Mutating a minibinder against a cyanobacterial ASCH domain

A binder for this site has to cover exposed aromatic and aliphatic side chains while accommodating the charged and polar groups around them. Burying nonpolar surface is generally favorable, but a polar group that loses its water needs a new partner. The site belongs to an ASCH domain-containing protein from Cyanophyceae, and the binder was a 65-residue design with two helices.

Target sequence: MRIISLHQPWALLVAMNLKRFETRSWATPYRGKLAIHAAKRSVDSDGFLLIRKAFELDGRDFQQEQGWVEGLQFGCILAIADLTDCLLMESHPKIGAYYVEQNITLHAQGKPNAIIIETASDLERAVGDWRPGRYAWKLENIRPIANPIYYRGRQGLTIIREPMVVQQIEEQLALTDRIEQQLQAIKEAV

Starting binder: KLNEKDKEIFERFMEKNLKSLIDDFLDFLEDSEEDGFDEDELEDYLQDFKDFFKDYDRKMKLFDQ

A model of the two together, with the target as the first chain:
């Protein structure tokens, strides 16, 4: 399982499904499970304003939904995502917006790609660095971890080599799945 | 705009950040006991604490307007 470290509040925003693209200056051919790690470094009050803006852009009630404060954690794995695509950021004169070509892996293998034009939403633009020549790492199926797994972060895209850390992740995900299944069964019985 | 209702949420947010900064500094002190003291890194931590409290004080004044 691979892992990437983000500073807060961006790690939190990913865990809350408010940030669905990780924006980087470099691409990766990796596809699969990606642990989202919150860096240990604290964040300033500009991070608070960013969270509030993300709520506003997503239409969430910032005053009523305060549970995110408990999820603001540092030096730990917060969530598991599926890294499903790595897209080059472009800007097109006729469209007037940033768009992303599909699938750098197919392009790097010399296969022609269909150009897929996706524009970054106002929310994604607020929580990411969307400039031509950068890469959008598409994150899907975000699975938050209820009990943080403390882990020393590293630069770049690295591999979790500790078997006990991988086991803890799998146990947390299995626990979350059981809880969600129980809650769904209760809702359907009512 | 910042409003009074955000003040309690902001205070809880900043408390979480302060705890993280303290924990990181304590780890630095533990590493320094074994590996030797790095004065440049200490200066960076001291600056981070100064910046945190300066930022907190500035933002709290905006809530009181």

Every structure and effect on binding described here was computed by a predictive model, and none was measured.

In the starting complex, binder helix 1 lay across a hydrophobic patch that included target V43, F48, W68 and L72, bordered by target K40, R52, Q63 and E70. Helix 2 met the target around S45.

Trial 1. The binder mutations K1->Q, M14->F and S20->R were made together. K1 had formed a backbone hydrogen bond to target R52, M14 had rested against target S45, and S20 had touched target F74 while hydrogen-bonding to the backbone of target K40. Per the model, binding fell far below that of the starting design. The variant could not be placed reliably. Larger side chains at 14 and 20 may have crowded the interface, but no single mutation can be blamed.

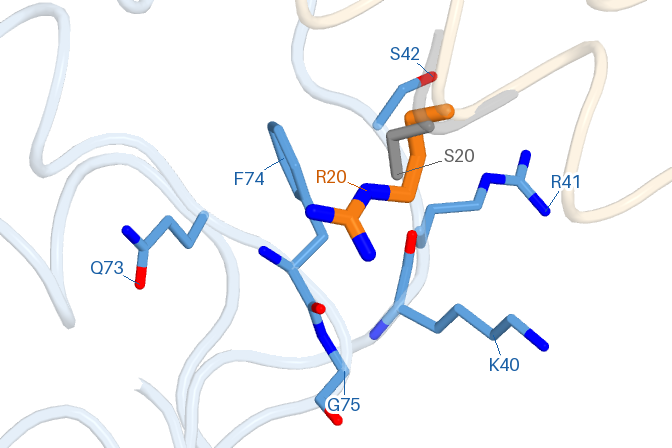
Binder S20->R is overlaid on the earlier pose near target K40, S42 and F74, with the old side chain gray, the new one orange and target residues blue. Only one of the repeated predictions is pictured each time, with dashes for its possible hydrogen bonds; a bond that most other predictions lack is treated as absent in the text.

Trial 2. M14->A shortened the binder side chain lying against target S45, and D48->A replaced a helix 2 residue with no lasting target contact. The pair greatly impaired predicted binding and left the binding mode uncertain. Lost methionine packing is a plausible cause, although an effect of D48 within the binder cannot be excluded.

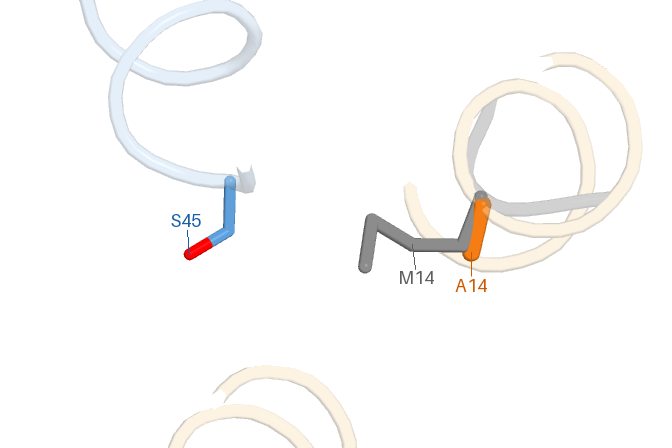
Binder M14->A is overlaid on the earlier pose beside target S45.

Trial 3. F13->P changed a helix 1 residue whose ring had nestled among target V43, D44, G47, F48, I51, W68 and L72. When it was introduced, the modelled complex was far weaker, with no dependable geometry. Proline lacks both the aromatic ring and the backbone NH that a helix uses for hydrogen bonding, so packing and helix shape probably both suffered.

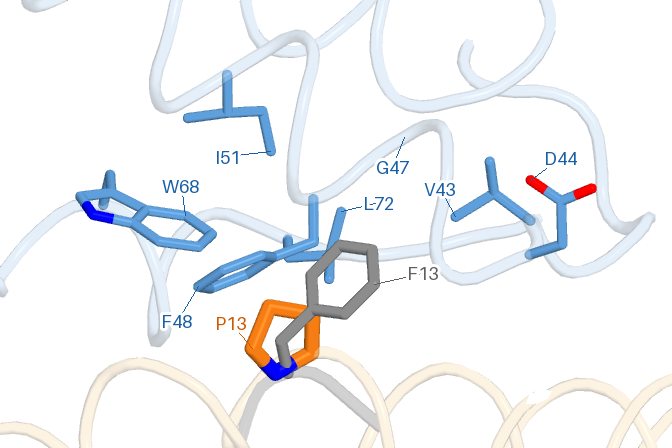
Binder F13->P is superimposed on the earlier pose among target V43, F48, W68 and L72.

Trial 4. D6->E, I9->A and D55->L came together. Binder D6 had touched target F48 and F62, with a salt bridge to R52 and a hydrogen bond to Q63. Binder I9 had contacted target F48, F62, Q63, Q66 and W68, and binder D55 had hydrogen-bonded to the side chain and backbone of target S45. Of the two designs, the starting one was by far the better predicted binder. The new contacts were unresolved, but reduced hydrophobic packing and disrupted hydrogen bonds could each have contributed.

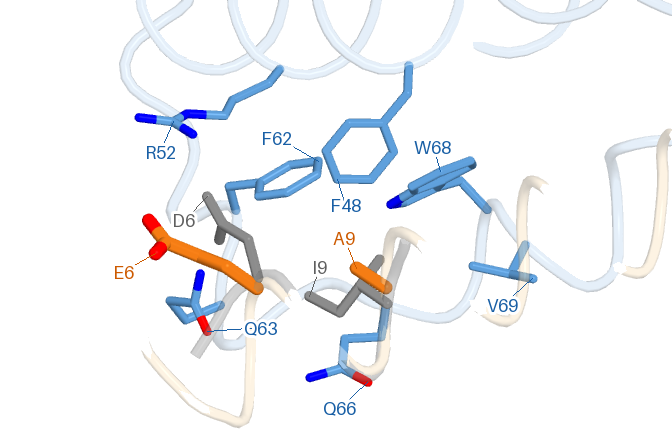
Binder I9->A and D6->E are overlaid on the earlier pose near target F48, R52, Q63 and W68.

Trial 5. K16->H, N17->S and S20->G altered one stretch of binder helix 1. K16 had lain against target V69 and salt-bridged to target E70, N17 had hydrogen-bonded to the backbone of target V43, and S20 had met target K40 and F74. The variant's predicted affinity decreased, and its position on the target became uncertain. Histidine, being mostly neutral, may have weakened the charge pairing, and glycine may have loosened the helix.

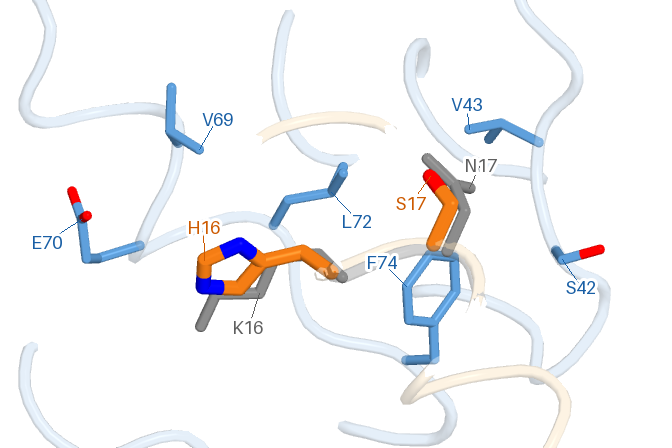
Binder K16->H and N17->S appear with target V43, V69, E70 and L72.

Trial 6. L2->A and L21->E replaced two binder leucines, the first resting on target L49 and the second only grazing target S42. Binding, as modelled, moved downward, and no trustworthy arrangement emerged. The cause could have been lost cover for target L49 or a disturbance from the new charge on helix 1.

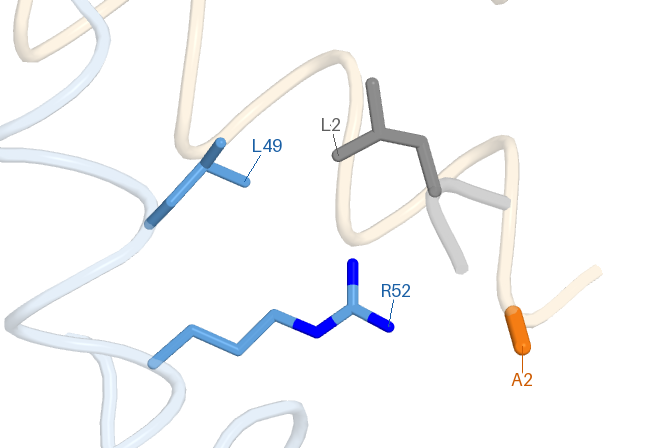
Binder L2->A is laid onto the earlier pose beside target L49 and R52.

Trial 7. R12->T was made alone, where the binder arginine had hydrogen-bonded to target Q66 and leaned on target V69. It impaired predicted binding, leaving no contacts firm enough to interpret. Threonine is short and branches close to the backbone, so poor reach or poor helix formation may have mattered more than the loss of arginine's charge.

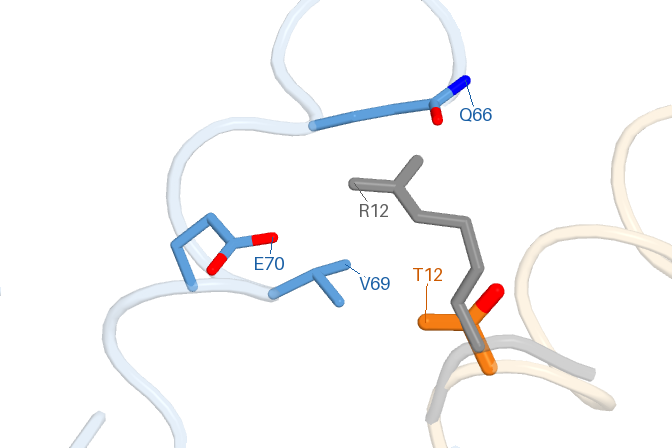
Binder R12->T is shown with target Q66, V69 and E70.

Trial 8. F13->W enlarged the binder ring that sat against target V43, F48, W68 and L72. With tryptophan in place, the computed complex was weaker and its geometry unsettled. Aromatic character alone was apparently insufficient, perhaps because the larger indole fitted the patch less well.

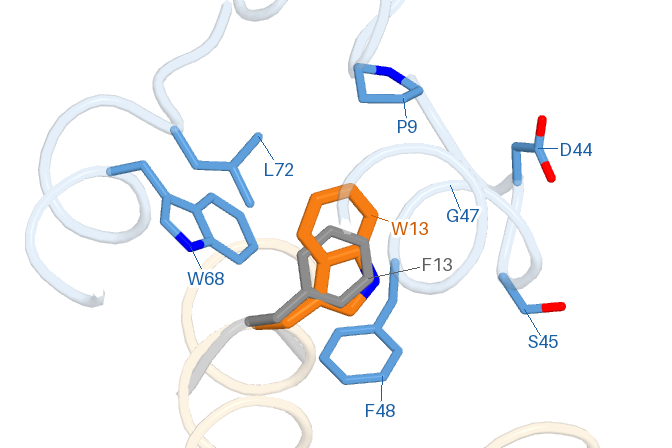
Binder F13->W is shown among target G47, F48, W68 and L72.

Trial 9. S20->L replaced the binder serine next to target F74 and the backbone of target K40. The starting design, still the best so far, was the better predicted binder of the two. The variant had no reliable placement. Leucine might seem a natural partner for phenylalanine, but this position may prefer a small polar side chain.

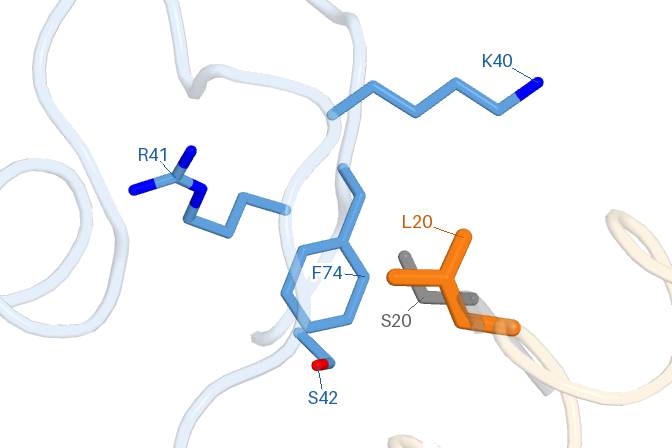
Binder S20->L appears near target K40, R41, S42 and F74.

Trial 10. N3->D and L62->E added an acidic residue near each end of the binder. N3 had only brushed target R52, and L62 had made no persistent target contact. Predicted affinity increased, making this the best design so far, and both mutations were carried forward. D3 hydrogen-bonded to target Q63, while E62 stayed out of the interface. Elsewhere, binder R12 gained a salt bridge to target E70, and binder K59 lost one to target D46. The new hydrogen bond is a tempting explanation, but the mutations were not tested separately.

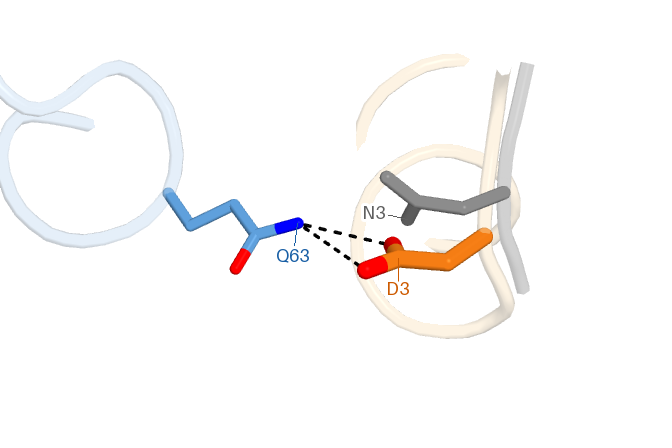
Binder N3->D is shown with target Q63.

Trial 11. L2->F, F13->N and D24->S were applied to the updated binder. L2 had touched target L49 and R52, F13 had occupied the hydrophobic patch, and D24 had salt-bridged to target K40. Per the model, binding dropped steeply, and no clear pose remained. Putting a polar amide against the nonpolar patch was probably costly, although the other mutations may have added to the loss.

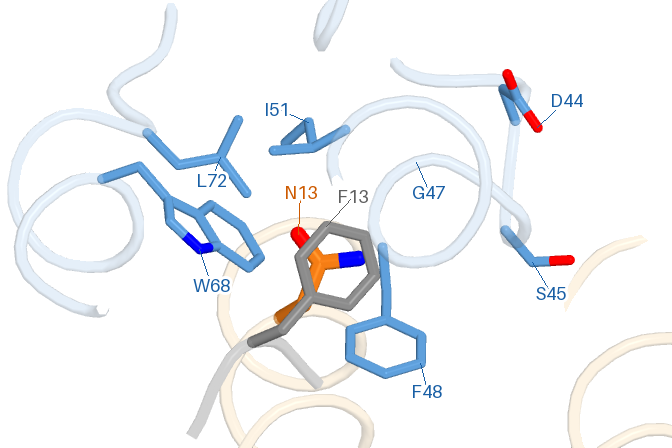
Binder F13->N appears among target F48, I51, W68 and L72.

Trial 12. R12->Y, F13->S and R58->Q were combined. Binder R12 had engaged target Q66, V69 and E70, binder F13 had covered the patch around target F48, and binder R58 had hydrogen-bonded to target S45. The combination severely impaired computed binding. Its contacts could not be established, but serine would be expected to leave much of the patch uncovered, which could explain at least part of the decline.

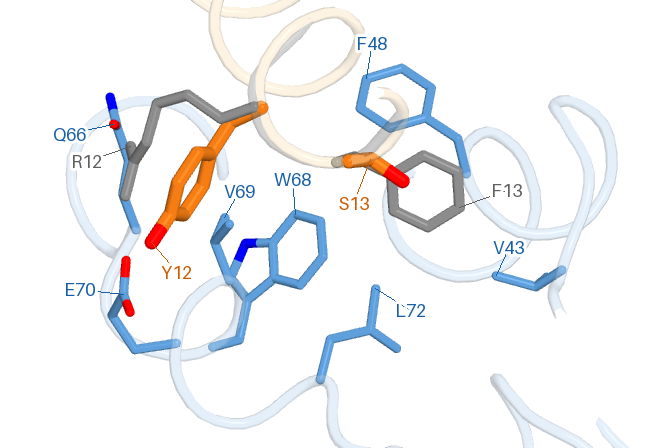
Binder F13->S and R12->Y are overlaid on the earlier pose near target F48, Q66, W68 and E70.

Trial 13. F13->M put a flexible hydrophobic chain where the binder ring had met target V43, D44, F48, I51, W68 and L72. The resulting complex was predicted to be weaker. Methionine still reached target V43, F48 and W68, but not the others. Binder D6 also lost contact with target F62, and binder K16 lost its packing against target V69 and its salt bridge to E70. The broad, rigid ring probably filled the patch better and helped seat its neighbors.

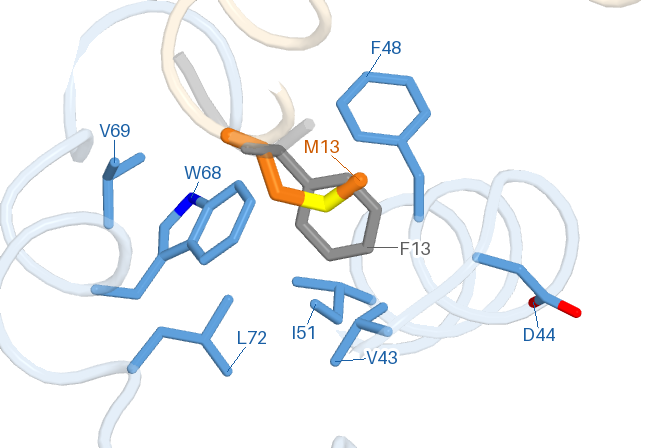
Binder F13->M is shown among target V43, F48, I51, W68 and L72.

Trial 14. K59->M changed a helix 2 lysine that lay against target S45 and no longer paired with target D46. The variant was the better predicted binder and became the best design so far. M59 kept the contact with target S45, and binder D6 gained packing against target R52, although binder F13 lost target I51 and binder D27 lost its salt bridge to target K40. Methionine offers similar reach without a charge, so it may have avoided the cost of partly burying an unpaired lysine.

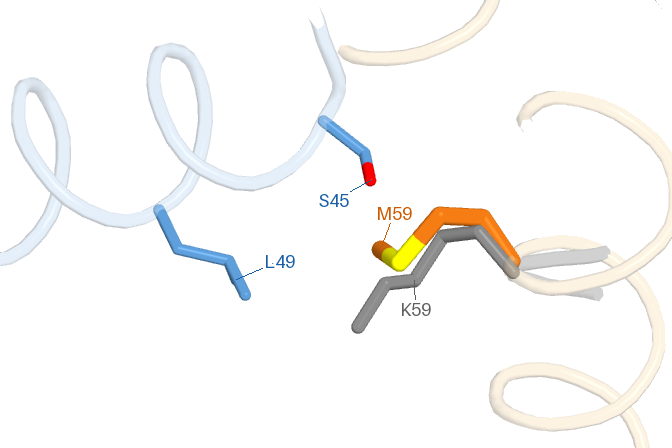
Binder K59->M appears beside target S45 and L49.

Trial 15. K5->R and F13->M were tried in the binder now carrying M59. K5 had rested on target Q63, and F13 on target V43, D44, F48, W68 and L72. The variant's computed affinity decreased. R5 still touched target Q63, M13 kept the ring's partners except target D44, and M59 reached target F48. Since F13->M had also lowered predicted binding by itself, it was the likelier cause.

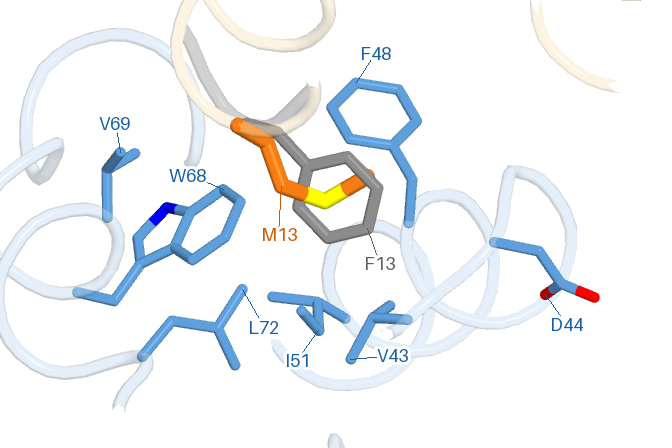
Binder F13->M is shown with target V43, D44, F48, W68 and L72.

Trial 16. R12->E, N17->V and K19->E were made on binder helix 1. R12 had hydrogen-bonded to target Q66, touched V69 and salt-bridged to E70. Binder N17 had hydrogen-bonded to the backbone of target V43, and binder K19 had no regular target partner. Per the model, binding moved upward, and all three mutations were kept. E12 still touched target V69 but sat near the like charge of target E70. V17 only skimmed target S42, V43 and L72, and E19 stayed clear of the target. These contacts do not explain the gain, and no one mutation can take the credit.

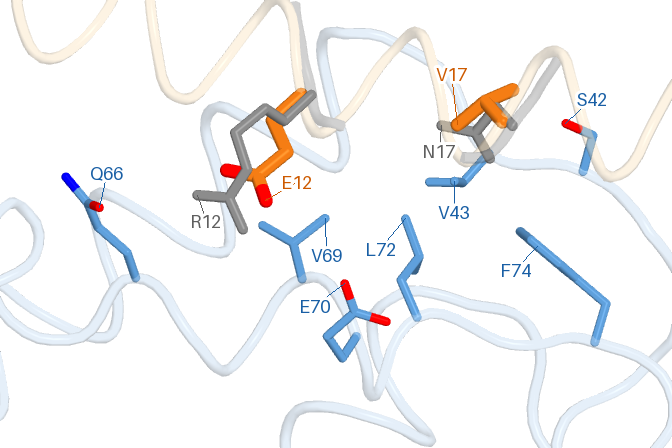
Binder R12->E and N17->V appear with target V43, Q66, V69, E70 and L72.

Trial 17. Y45->H replaced a tyrosine on binder helix 2 that had no sustained contact with the target. It left predicted binding about the same and was not carried forward. H45 also stayed out of the interface, which probably explains the tolerance. Elsewhere, binder D27 regained its salt bridge to target K40, while binder M59 lost a contact with target L49.

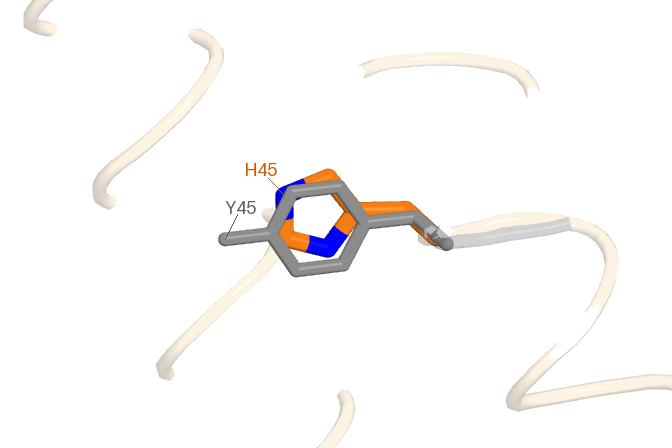
Binder Y45->H is shown with no target residue near enough to draw.

Trial 18. V17->A and D55->T were paired. Binder V17 had lightly touched target S42, V43 and L72, while binder D55 had hydrogen-bonded to the backbone and side chain of target S45. When both were introduced, the modelled complex was far weaker. A17 settled against target V43, and T55 touched target S45 without either hydrogen bond. Despite some new contacts with target G47 and K40, binder F10 lost target S45, binder F13 lost target D44, and binder K16 lost its salt bridge to target E70. Losing the aspartate's hydrogen bonds is a likely reason, though D55->T was not tested alone.

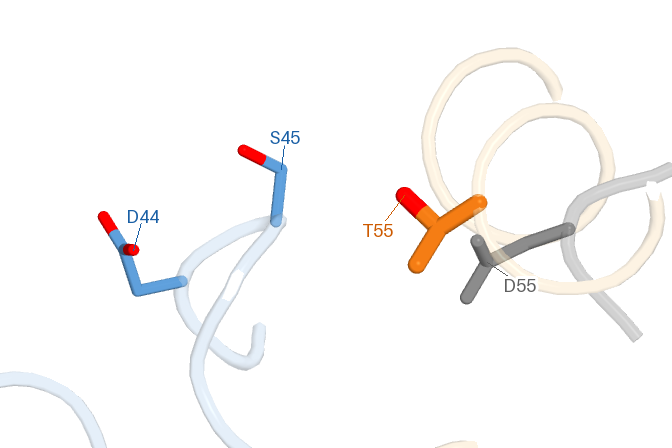
Binder D55->T is shown beside target D44 and S45.

The best design overall came from trial 16. It carried N3->D, R12->E, N17->V, K19->E, K59->M and L62->E, and it was predicted to bind far better than the starting design, through a confidently modelled interface.

Final binder: KLDEKDKEIFEEFMEKVLESLIDDFLDFLEDSEEDGFDEDELEDYLQDFKDFFKDYDRMMKEFDQ

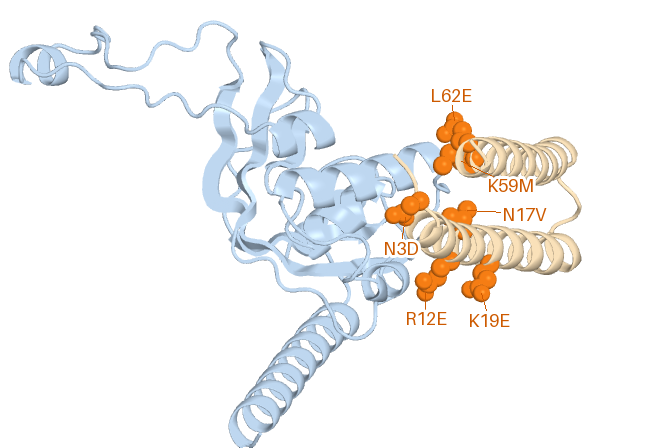
The whole final complex is shown with the target pale blue, the binder pale orange and the side chains that differ from the start as orange spheres.

For this target, the predictions favor a hydrophobic core of binder I9, F10 and F13 around target F48, with I9 and F13 also reaching target W68. The clearest preference is for phenylalanine at 13, which outperformed proline, tryptophan and methionine in single mutations. On helix 2, they favor hydrogen bonds to target S45 from binder D55 and R58, although those positions were changed only in combinations, and uncharged methionine over lysine at 59.

Around that core, the favored design sets binder L2 against target L49, acidic D3 and D6 by target Q63 and R52, binder K16 by target E70, and binder D24 by target K40. Binder position 20 appears to suit a small polar residue, while E12, V17 and E19 are supported only as a group, as are D3 and E62. The predictions argue against replacing the ring at 13, placing threonine at 12, adding bulk at 20 and, less certainly, trimming the hydrophobic side chains at 2, 9 and 14 or giving up the aspartate at 55.